# Reading a minibinder's interface with YtxJ, mutation by mutation

A phenylalanine presents its aromatic ring from a helix of YtxJ, a redox-active protein of the bacillithiol system in Bacillales. Together with nearby tyrosines and several charged and polar side chains, it forms the site addressed by an 81-residue minibinder.

Target sequence: MGGKRVKKIAEQKQLFDAIEENGEILLFKNSTTCPISSNAFDEFKAFATEHPEVPVYYLNVQEARPLSEYVATYWDVKHESPQALLLTASEAKWHTSHSDITEQTLEKTIL

Starting binder sequence: PSLEELKNELLRLIIKLAIFGNPSFFGVLKKAKKLYKAVMDLLENNPGDRKKAEEYKKELREIMKDLREKIKQGEEEEANQ

Backbone model:
Amino acid sequence: MGGKRVKKIAEQKQLFDAIEENGEILLFKNSTTCPISSNAFDEFKAFATEHPEVPVYYLNVQEARPLSEYVATYWDVKHESPQALLLTASEAKWHTSHSDITEQTLEKTIL
Amino acid sequence: PSLEELKNELLRLIIKLAIFGNPSFFGVLKKAKKLYKAVMDLLENNPGDRKKAEEYKKELREIMKDLREKIKQGEEEEANQ
């Protein structure tokens, strides 16, 4: 359960299976071409390593653009990349983006 | 069935319909997500309110009927591809 921390998803079924299994997940939208996203992704991975009990997932926007757009539409949250979202099947409980994605911000919000 | 049992079934139907990704289903999904949240709030904050619980059970049965009809539509559309 706690070994590999950040699982990649690309399809709607994978996303909803993760939510069904866990009830609540932390999702990161990663841009593979953006240095700001790379820094945020490092922070997100550090958080995941330190908190193995939190179900964490990411998508690469360039590889999974339909899923990225679906997330924005289904949860009614403006798309950003990088972006972190705390999701259940019915709501986005929290989200933040860009330089606000830090290990500290994630810990204060998630824990 | 209890309010909690109906709530859990609603969530299952929401997920099942949402997976299709069909924009024509977003209206009923929005209503269903809103009702789900209201029932969660009742169960967490006012679990002894029997009158409100019975009102929500009626709403849950109605929305779940709509969701099942849309799920059947989504399944039929996939079978005809």

That phenylalanine is the target's F16. At the start, I15, A18 and I19 on the binder's first helix gather around it, while L11 meets target A89. On the binder's second helix, F26 lies against target Y70 and T73, K33 hydrogen-bonds to the backbone of target Y74, Y36 rests on target S90, and K37 forms a salt bridge with target E91.

Every structure and binding outcome here is predicted by computation rather than measured. Each candidate makes one mutation in the parent, the best binder so far, and only an improvement is carried forward.

## Candidate 1: A18F

Would A18F be expected to raise or lower binding relative to the parent?

Result: Lower it, most likely, and by a lot. Binder A18 nestles against target F16 and Y74 and makes a backbone hydrogen bond with target Y70. With phenylalanine there, no reliable complex is predicted, which suggests that a ring cannot fit where the methyl group sits.

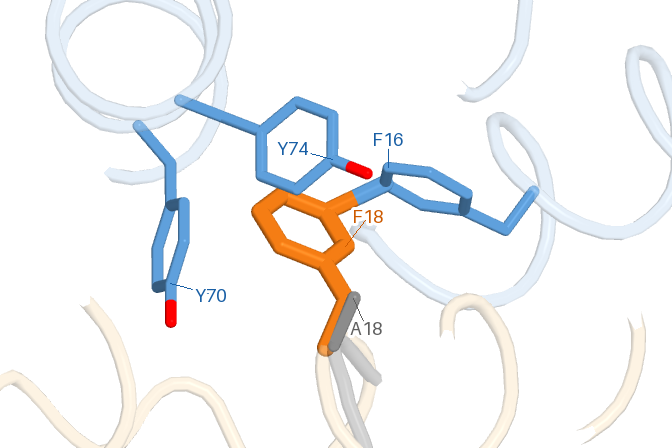
A18F beside target F16, Y70 and Y74, with the old side chain in gray, the new one in orange and target residues in blue. The close-ups each come from a single predicted structure, whose polar contacts are dashed; a bond that most other predictions lack is treated as absent in the text.

## Candidate 2: A18Q

Is predicted binding lower or higher after A18Q?

Result: Much lower. Glutamine is more flexible than phenylalanine, but the binder again has no convincing placement. A longer, polar side chain probably suits the space between target F16 and Y74 poorly.

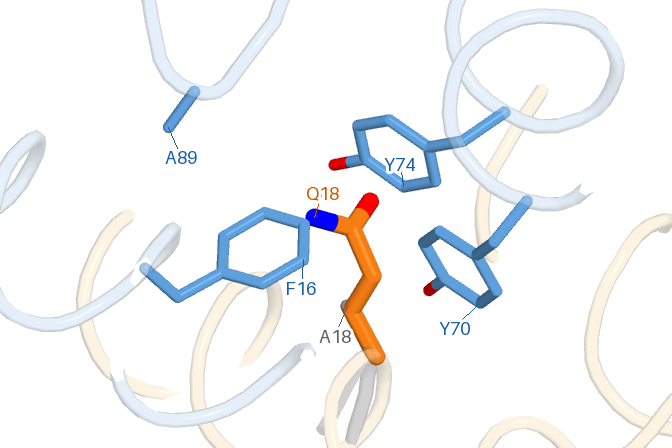
A18Q, laid onto the parent's pose, with target F16, Y70, Y74 and A89.

## Candidate 3: F26Y

True or false: F26Y weakens predicted binding.

Result: True, it is predicted to weaken. On helix 2, the binder's phenylalanine touches target Y70 and T73, whereas tyrosine keeps only T73. The added hydroxyl may shift the ring or be awkward to bury.

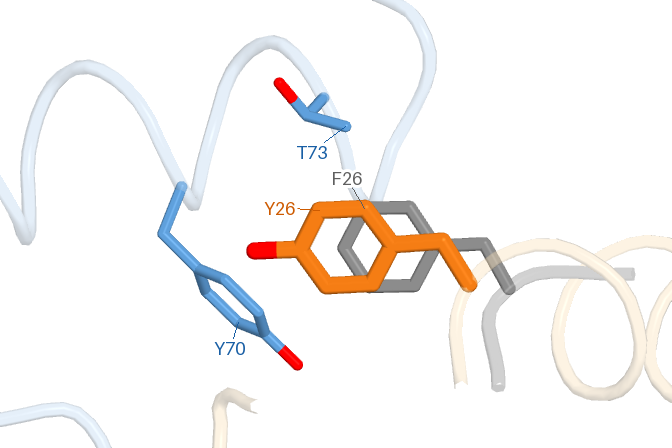
F26Y with target Y70 and T73.

## Candidate 4: L29R

Is L29R tolerated without loss of predicted affinity?

Result: No, much of the predicted affinity is lost. Binder L29, on helix 2, only grazes target Y74, yet arginine leaves the binding mode uncertain. So light a contact hardly explains the drop, though a long, charged side chain may be difficult to accommodate here.

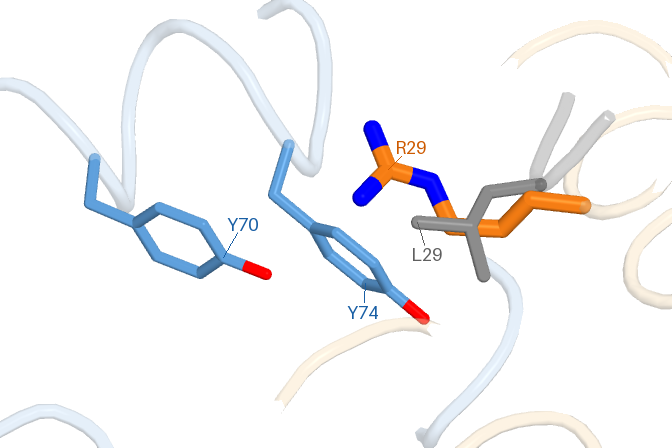
L29R near target Y70 and Y74.

## Candidate 5: F26G

Should we expect F26G to raise or lower binding?

Result: Neither; predicted binding is about the same. Glycine gives up the ring's contacts with target Y70 and T73 and makes no lasting ones of its own. Apparently the phenylalanine touches the target without contributing much overall.

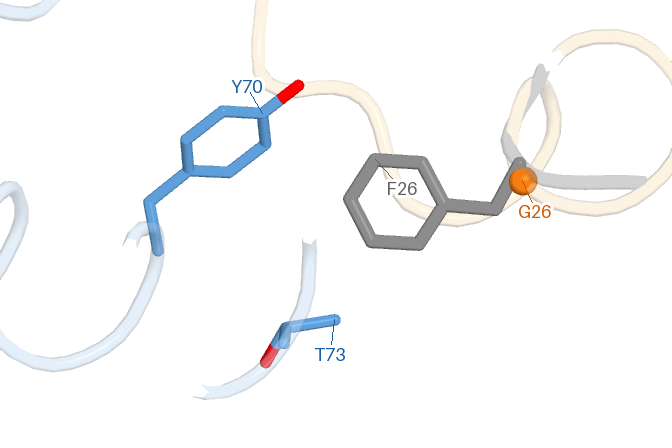
F26G opposite target Y70 and T73.

## Candidate 6: I19K

Is modelled binding lower or higher after I19K?

Result: Far higher, and this candidate becomes the parent. On helix 1, isoleucine offered only nonpolar contact with target K13 and F16. Lysine keeps those partners, adds salt bridges with target D17 and E20, and makes a backbone hydrogen bond with target Q12. Binder F26 also picks up target Y74.

Lysine seems to suit both sides of this patch: its hydrocarbon stem can lie along the aromatic ring while its positive tip reaches the acids.

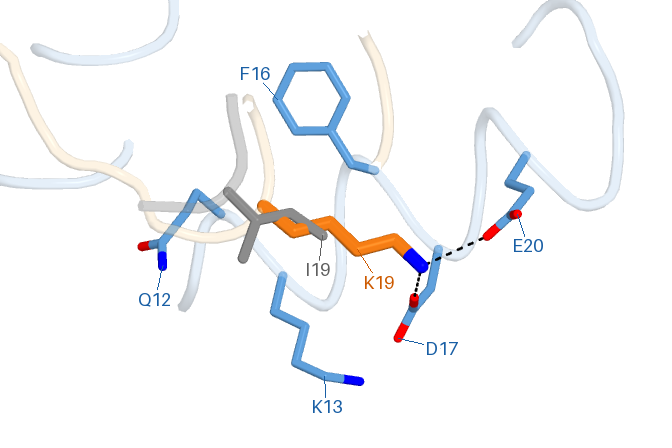
I19K among target Q12, K13, F16, D17 and E20.

## Candidate 7: K19N

True or false: K19N makes the new parent a weaker binder in the predictions.

Result: True, it is predicted to be far weaker. No dependable bound arrangement emerges. Asparagine is short and neutral, so it cannot replace the salt bridges with target D17 and E20, and it probably offers target F16 less nonpolar surface.

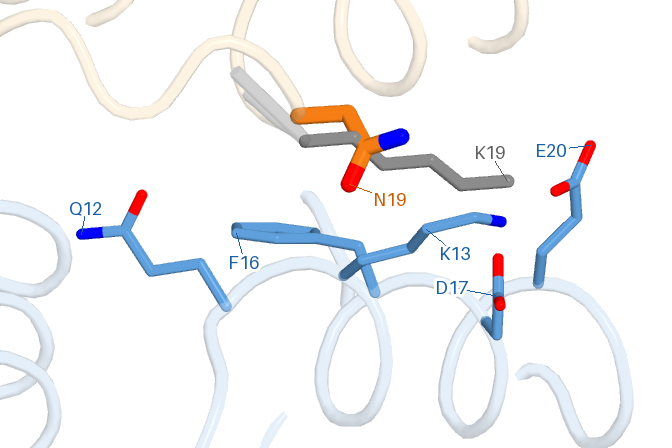
K19N with target Q12, K13, F16, D17 and E20.

## Candidate 8: F26P

Can the binder take F26P without losing predicted affinity?

Result: Yes, predicted affinity is essentially unchanged. Proline drops the contacts with target Y70, T73 and Y74. Meanwhile binder A18 leaves target Y74 and moves its backbone hydrogen bond from target Y70 to Q12, and binder K19 loses its own bond to Q12. Again the phenylalanine looks dispensable.

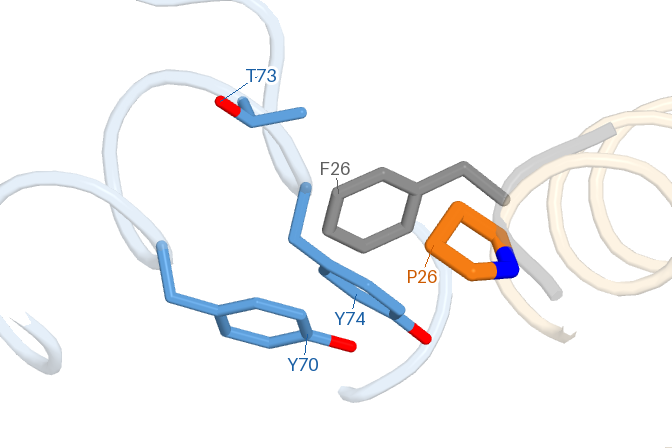
F26P facing target Y70, T73 and Y74.

## Candidate 9: A18F

With K19 in the parent, would A18F be expected to raise or lower binding?

Result: Lower it sharply, most likely. Alanine's fit against target F16 and Y74 again gives way to a complex that cannot be modelled with confidence. The lysine next door apparently cannot make up for the likely crowding.

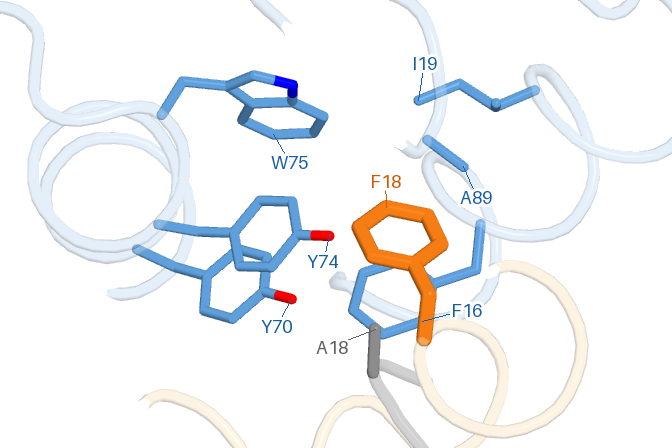
A18F amid the target's F16, I19, Y70, Y74, W75 and A89.

## Candidate 10: P1Q

Is computed binding lower or higher after P1Q?

Result: Neither; it is essentially the same. The binder's first residue lies in a loop, and neither proline nor glutamine keeps in touch with the target from there.

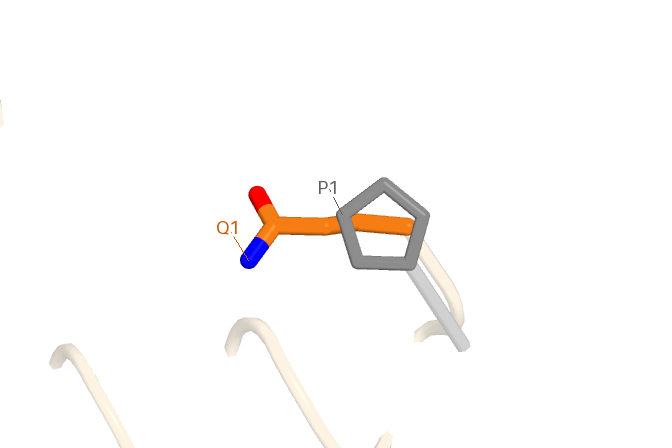
P1Q, with no target residue near enough to draw.

## Candidate 11: L11W

True or false: L11W weakens modelled binding.

Result: False; modelled binding barely shifts. In this parent, L11 on helix 1 only brushes target A89. Tryptophan settles against target E20 and A89, but binder L29 loses its contact with target Y74. The gain and loss may cancel, and the parent keeps leucine.

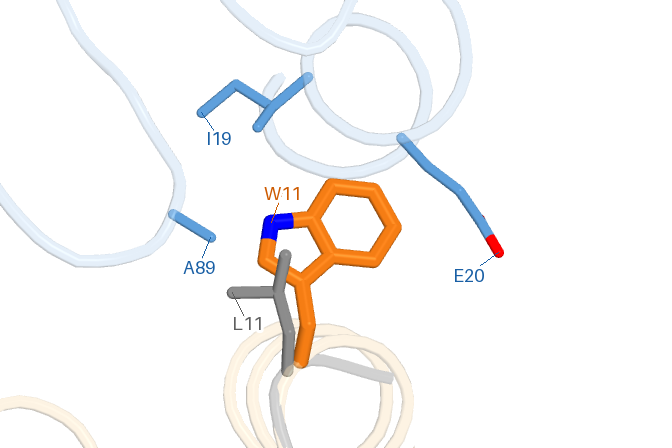
L11W beside the target's I19, E20 and A89.

## Candidate 12: F26M

Is F26M tolerated without loss of predicted affinity?

Result: Yes, and predicted affinity even improves, so M26 joins K19 in the parent. Methionine meets the same target residues as phenylalanine: Y70, T73 and Y74. Nearby, binder K30 gains a hydrogen bond to the backbone of target T73. Binder A18 switches its backbone bond from target Y70 to Q12 and leaves Y74, while binder K19 gives up its bond to Q12.

Those helix 1 shifts also came with F26P, which brought no predicted gain. The likelier explanation is that flexible methionine fits this surface better than a rigid ring and lets K30 make its bond.

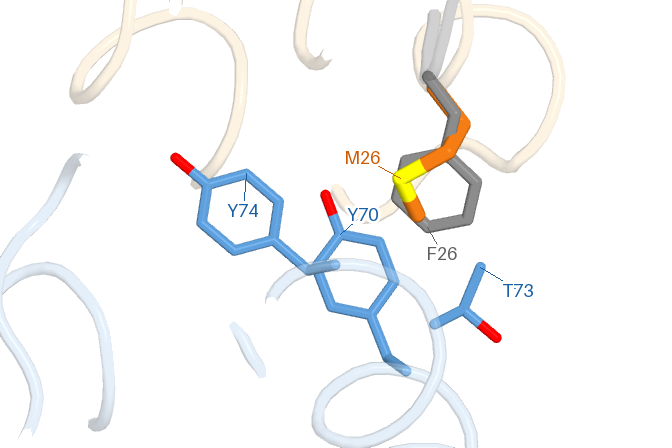
F26M against target Y70, T73 and Y74.

## Candidate 13: A18Y

Would A18Y be expected to raise or lower binding relative to this parent?

Result: Lower it, most likely, and greatly. Binder A18 now rests on target F16 and makes its backbone bond with target Q12. Tyrosine yields no trustworthy pose, consistent with the lack of room suggested by phenylalanine and glutamine.

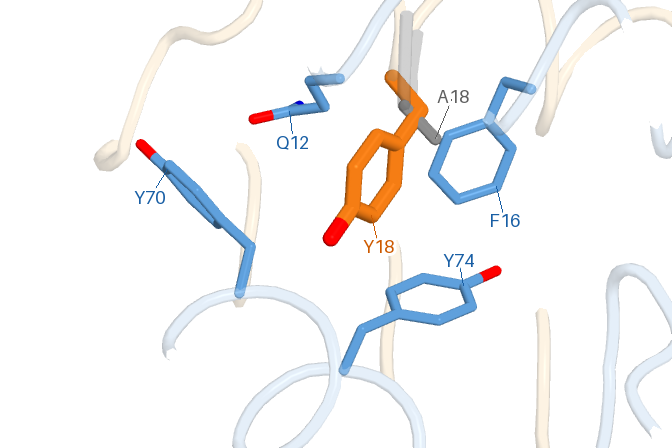
A18Y with target Q12, F16, Y70 and Y74.

## Candidate 14: I14V

Does predicted binding come out lower or higher with I14V?

Result: Neither; it stays about level. Both side chains merely skim target Y74 and A89 from helix 1, so isoleucine's extra carbon probably does little at the interface.

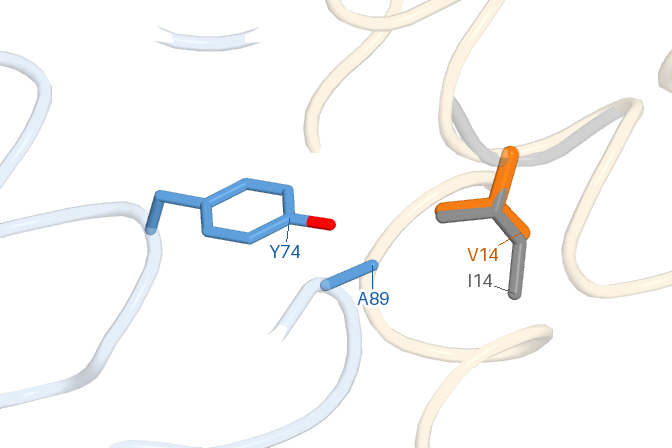
I14V near target Y74 and A89.

## Candidate 15: M26G

True or false: M26G is expected to weaken binding.

Result: True, and the predicted loss is large. The contacts with target Y70, T73 and Y74 vanish, as does binder K30's hydrogen bond to target T73, although binder A18 regains target Y74. Glycine made little difference when it replaced phenylalanine in the starting design. Here it seems to remove a more productive arrangement, a reminder that a mutation's effect depends on its parent.

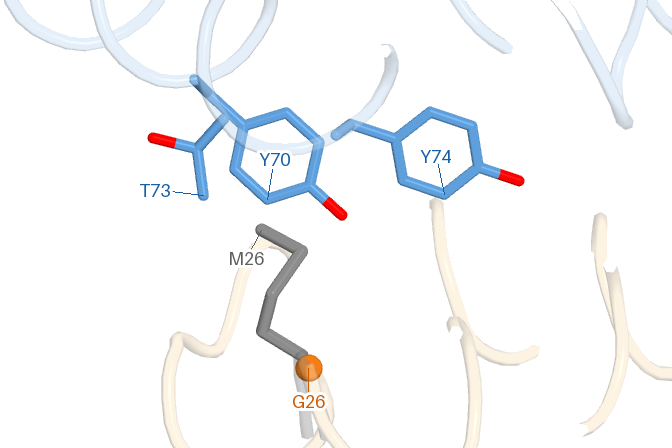
M26G opposite target Y70, T73 and Y74.

## Candidate 16: K19L

Is predicted affinity preserved with K19L?

Result: No, predicted affinity falls steeply. Leucine leans on target K13 and F16, much as isoleucine did, but cannot form salt bridges with target D17 and E20. Binder A18 recovers target Y70 and Y74, while binder L29 loses Y74 and binder K30 loses its bond to target T73. Since contact with F16 survives, the missing charge is the likeliest cause.

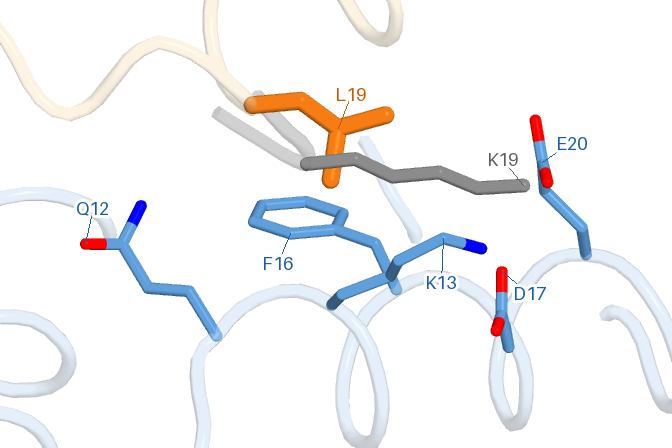
K19L among target Q12, K13, F16, D17 and E20.

## Candidate 17: M26K

Should M26K be expected to raise or lower binding?

Result: Lower it, most likely, by a wide margin. Lysine makes only glancing contact with target T73 and D76, abandoning methionine's place against target Y70 and Y74. Binder K30 loses its bond to T73, and binder A18 swings from target Q12 back to Y70 and Y74. A charged tip probably suits this aromatic surface less well than methionine's nonpolar thioether.

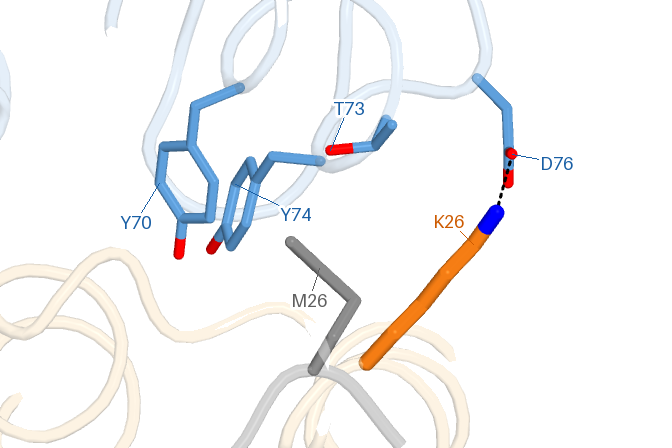
M26K with target Y70, T73, Y74 and D76.

## Candidate 18: G21P

Is modelled binding lower or higher after G21P?

Result: Higher, and P21 is carried into the parent. In the loop between the binder's first and second helices, glycine lightly touches target Q12 and Y70. Proline brushes only Q12, but its neighbour, binder F20, gains a backbone hydrogen bond with that glutamine. Proline restricts backbone motion, so it may hold the loop in a shape suited to this bond.

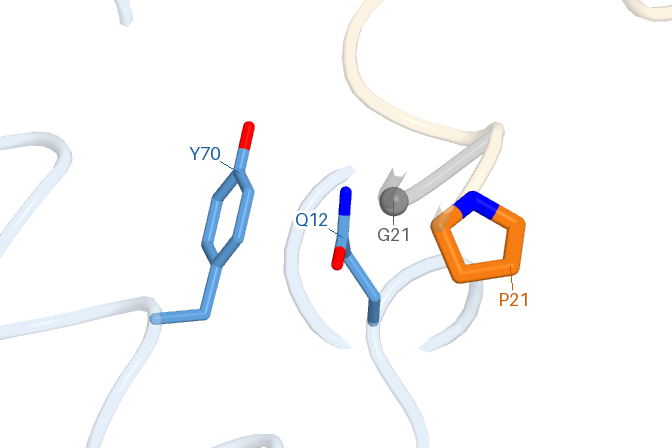
G21P near target Q12 and Y70.

## Candidate 19: I15V

True or false: I15V lowers predicted affinity.

Result: False; predicted affinity hardly moves. On helix 1, isoleucine touches target E20 and A89, and the shorter valine keeps only E20. The A89 contact seems to matter little, and the parent stays as it is.

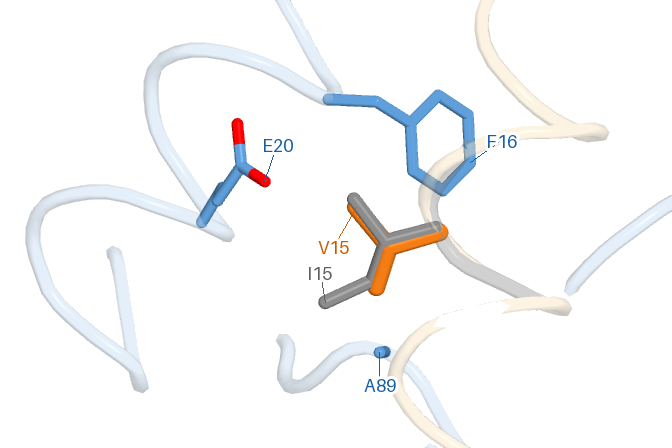
I15V beside target F16, E20 and A89.

## The design with I19K, G21P and F26M

The best design overall is candidate 18, which carries I19K, G21P and F26M. It is predicted to bind far better than the start, and its interface is modelled with confidence.

Final binder sequence: PSLEELKNELLRLIIKLAKFPNPSFMGVLKKAKKLYKAVMDLLENNPGDRKKAEEYKKELREIMKDLREKIKQGEEEEANQ

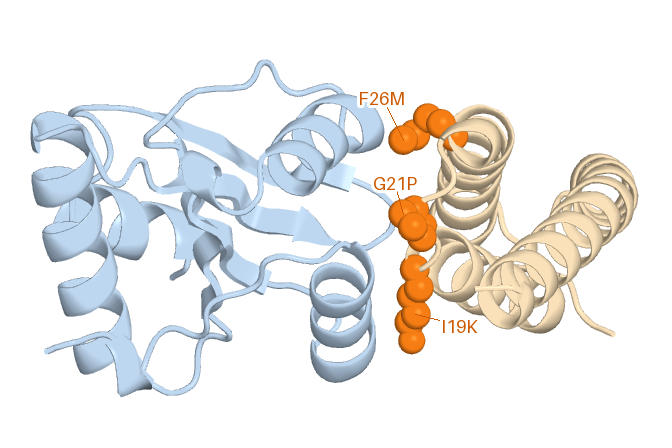
The whole final complex, with the target in pale blue, the binder in pale orange and the side chains that differ from the start as orange spheres.

## What YtxJ wants from a binder

Around target F16, the predictions favor a small residue next to a long, positive one. Alanine at binder position 18 fits where phenylalanine, tyrosine and glutamine apparently cannot. Lysine at 19 lies against the ring and pairs with target D17 and E20, a combination that isoleucine, leucine and asparagine cannot offer.

Against target Y70, T73 and Y74, they favor flexible, nonpolar methionine at binder position 26, accompanied by K30's hydrogen bond to the target backbone. Binder L29 and K33 also engage target Y74, and binder Y36 and K37 extend the interface toward target S90 and E91. In the binder's loop, proline is preferred to glycine at 21, with the backbones of A18 and F20 bonding to target Q12.

The predictions argue against bulk at binder position 18, a neutral residue at 19, arginine at 29, and tyrosine, lysine or glycine in place of methionine at 26. The mutations tried at 1, 11, 14 and 15 leave predicted binding about the same, so those positions appear to allow more freedom.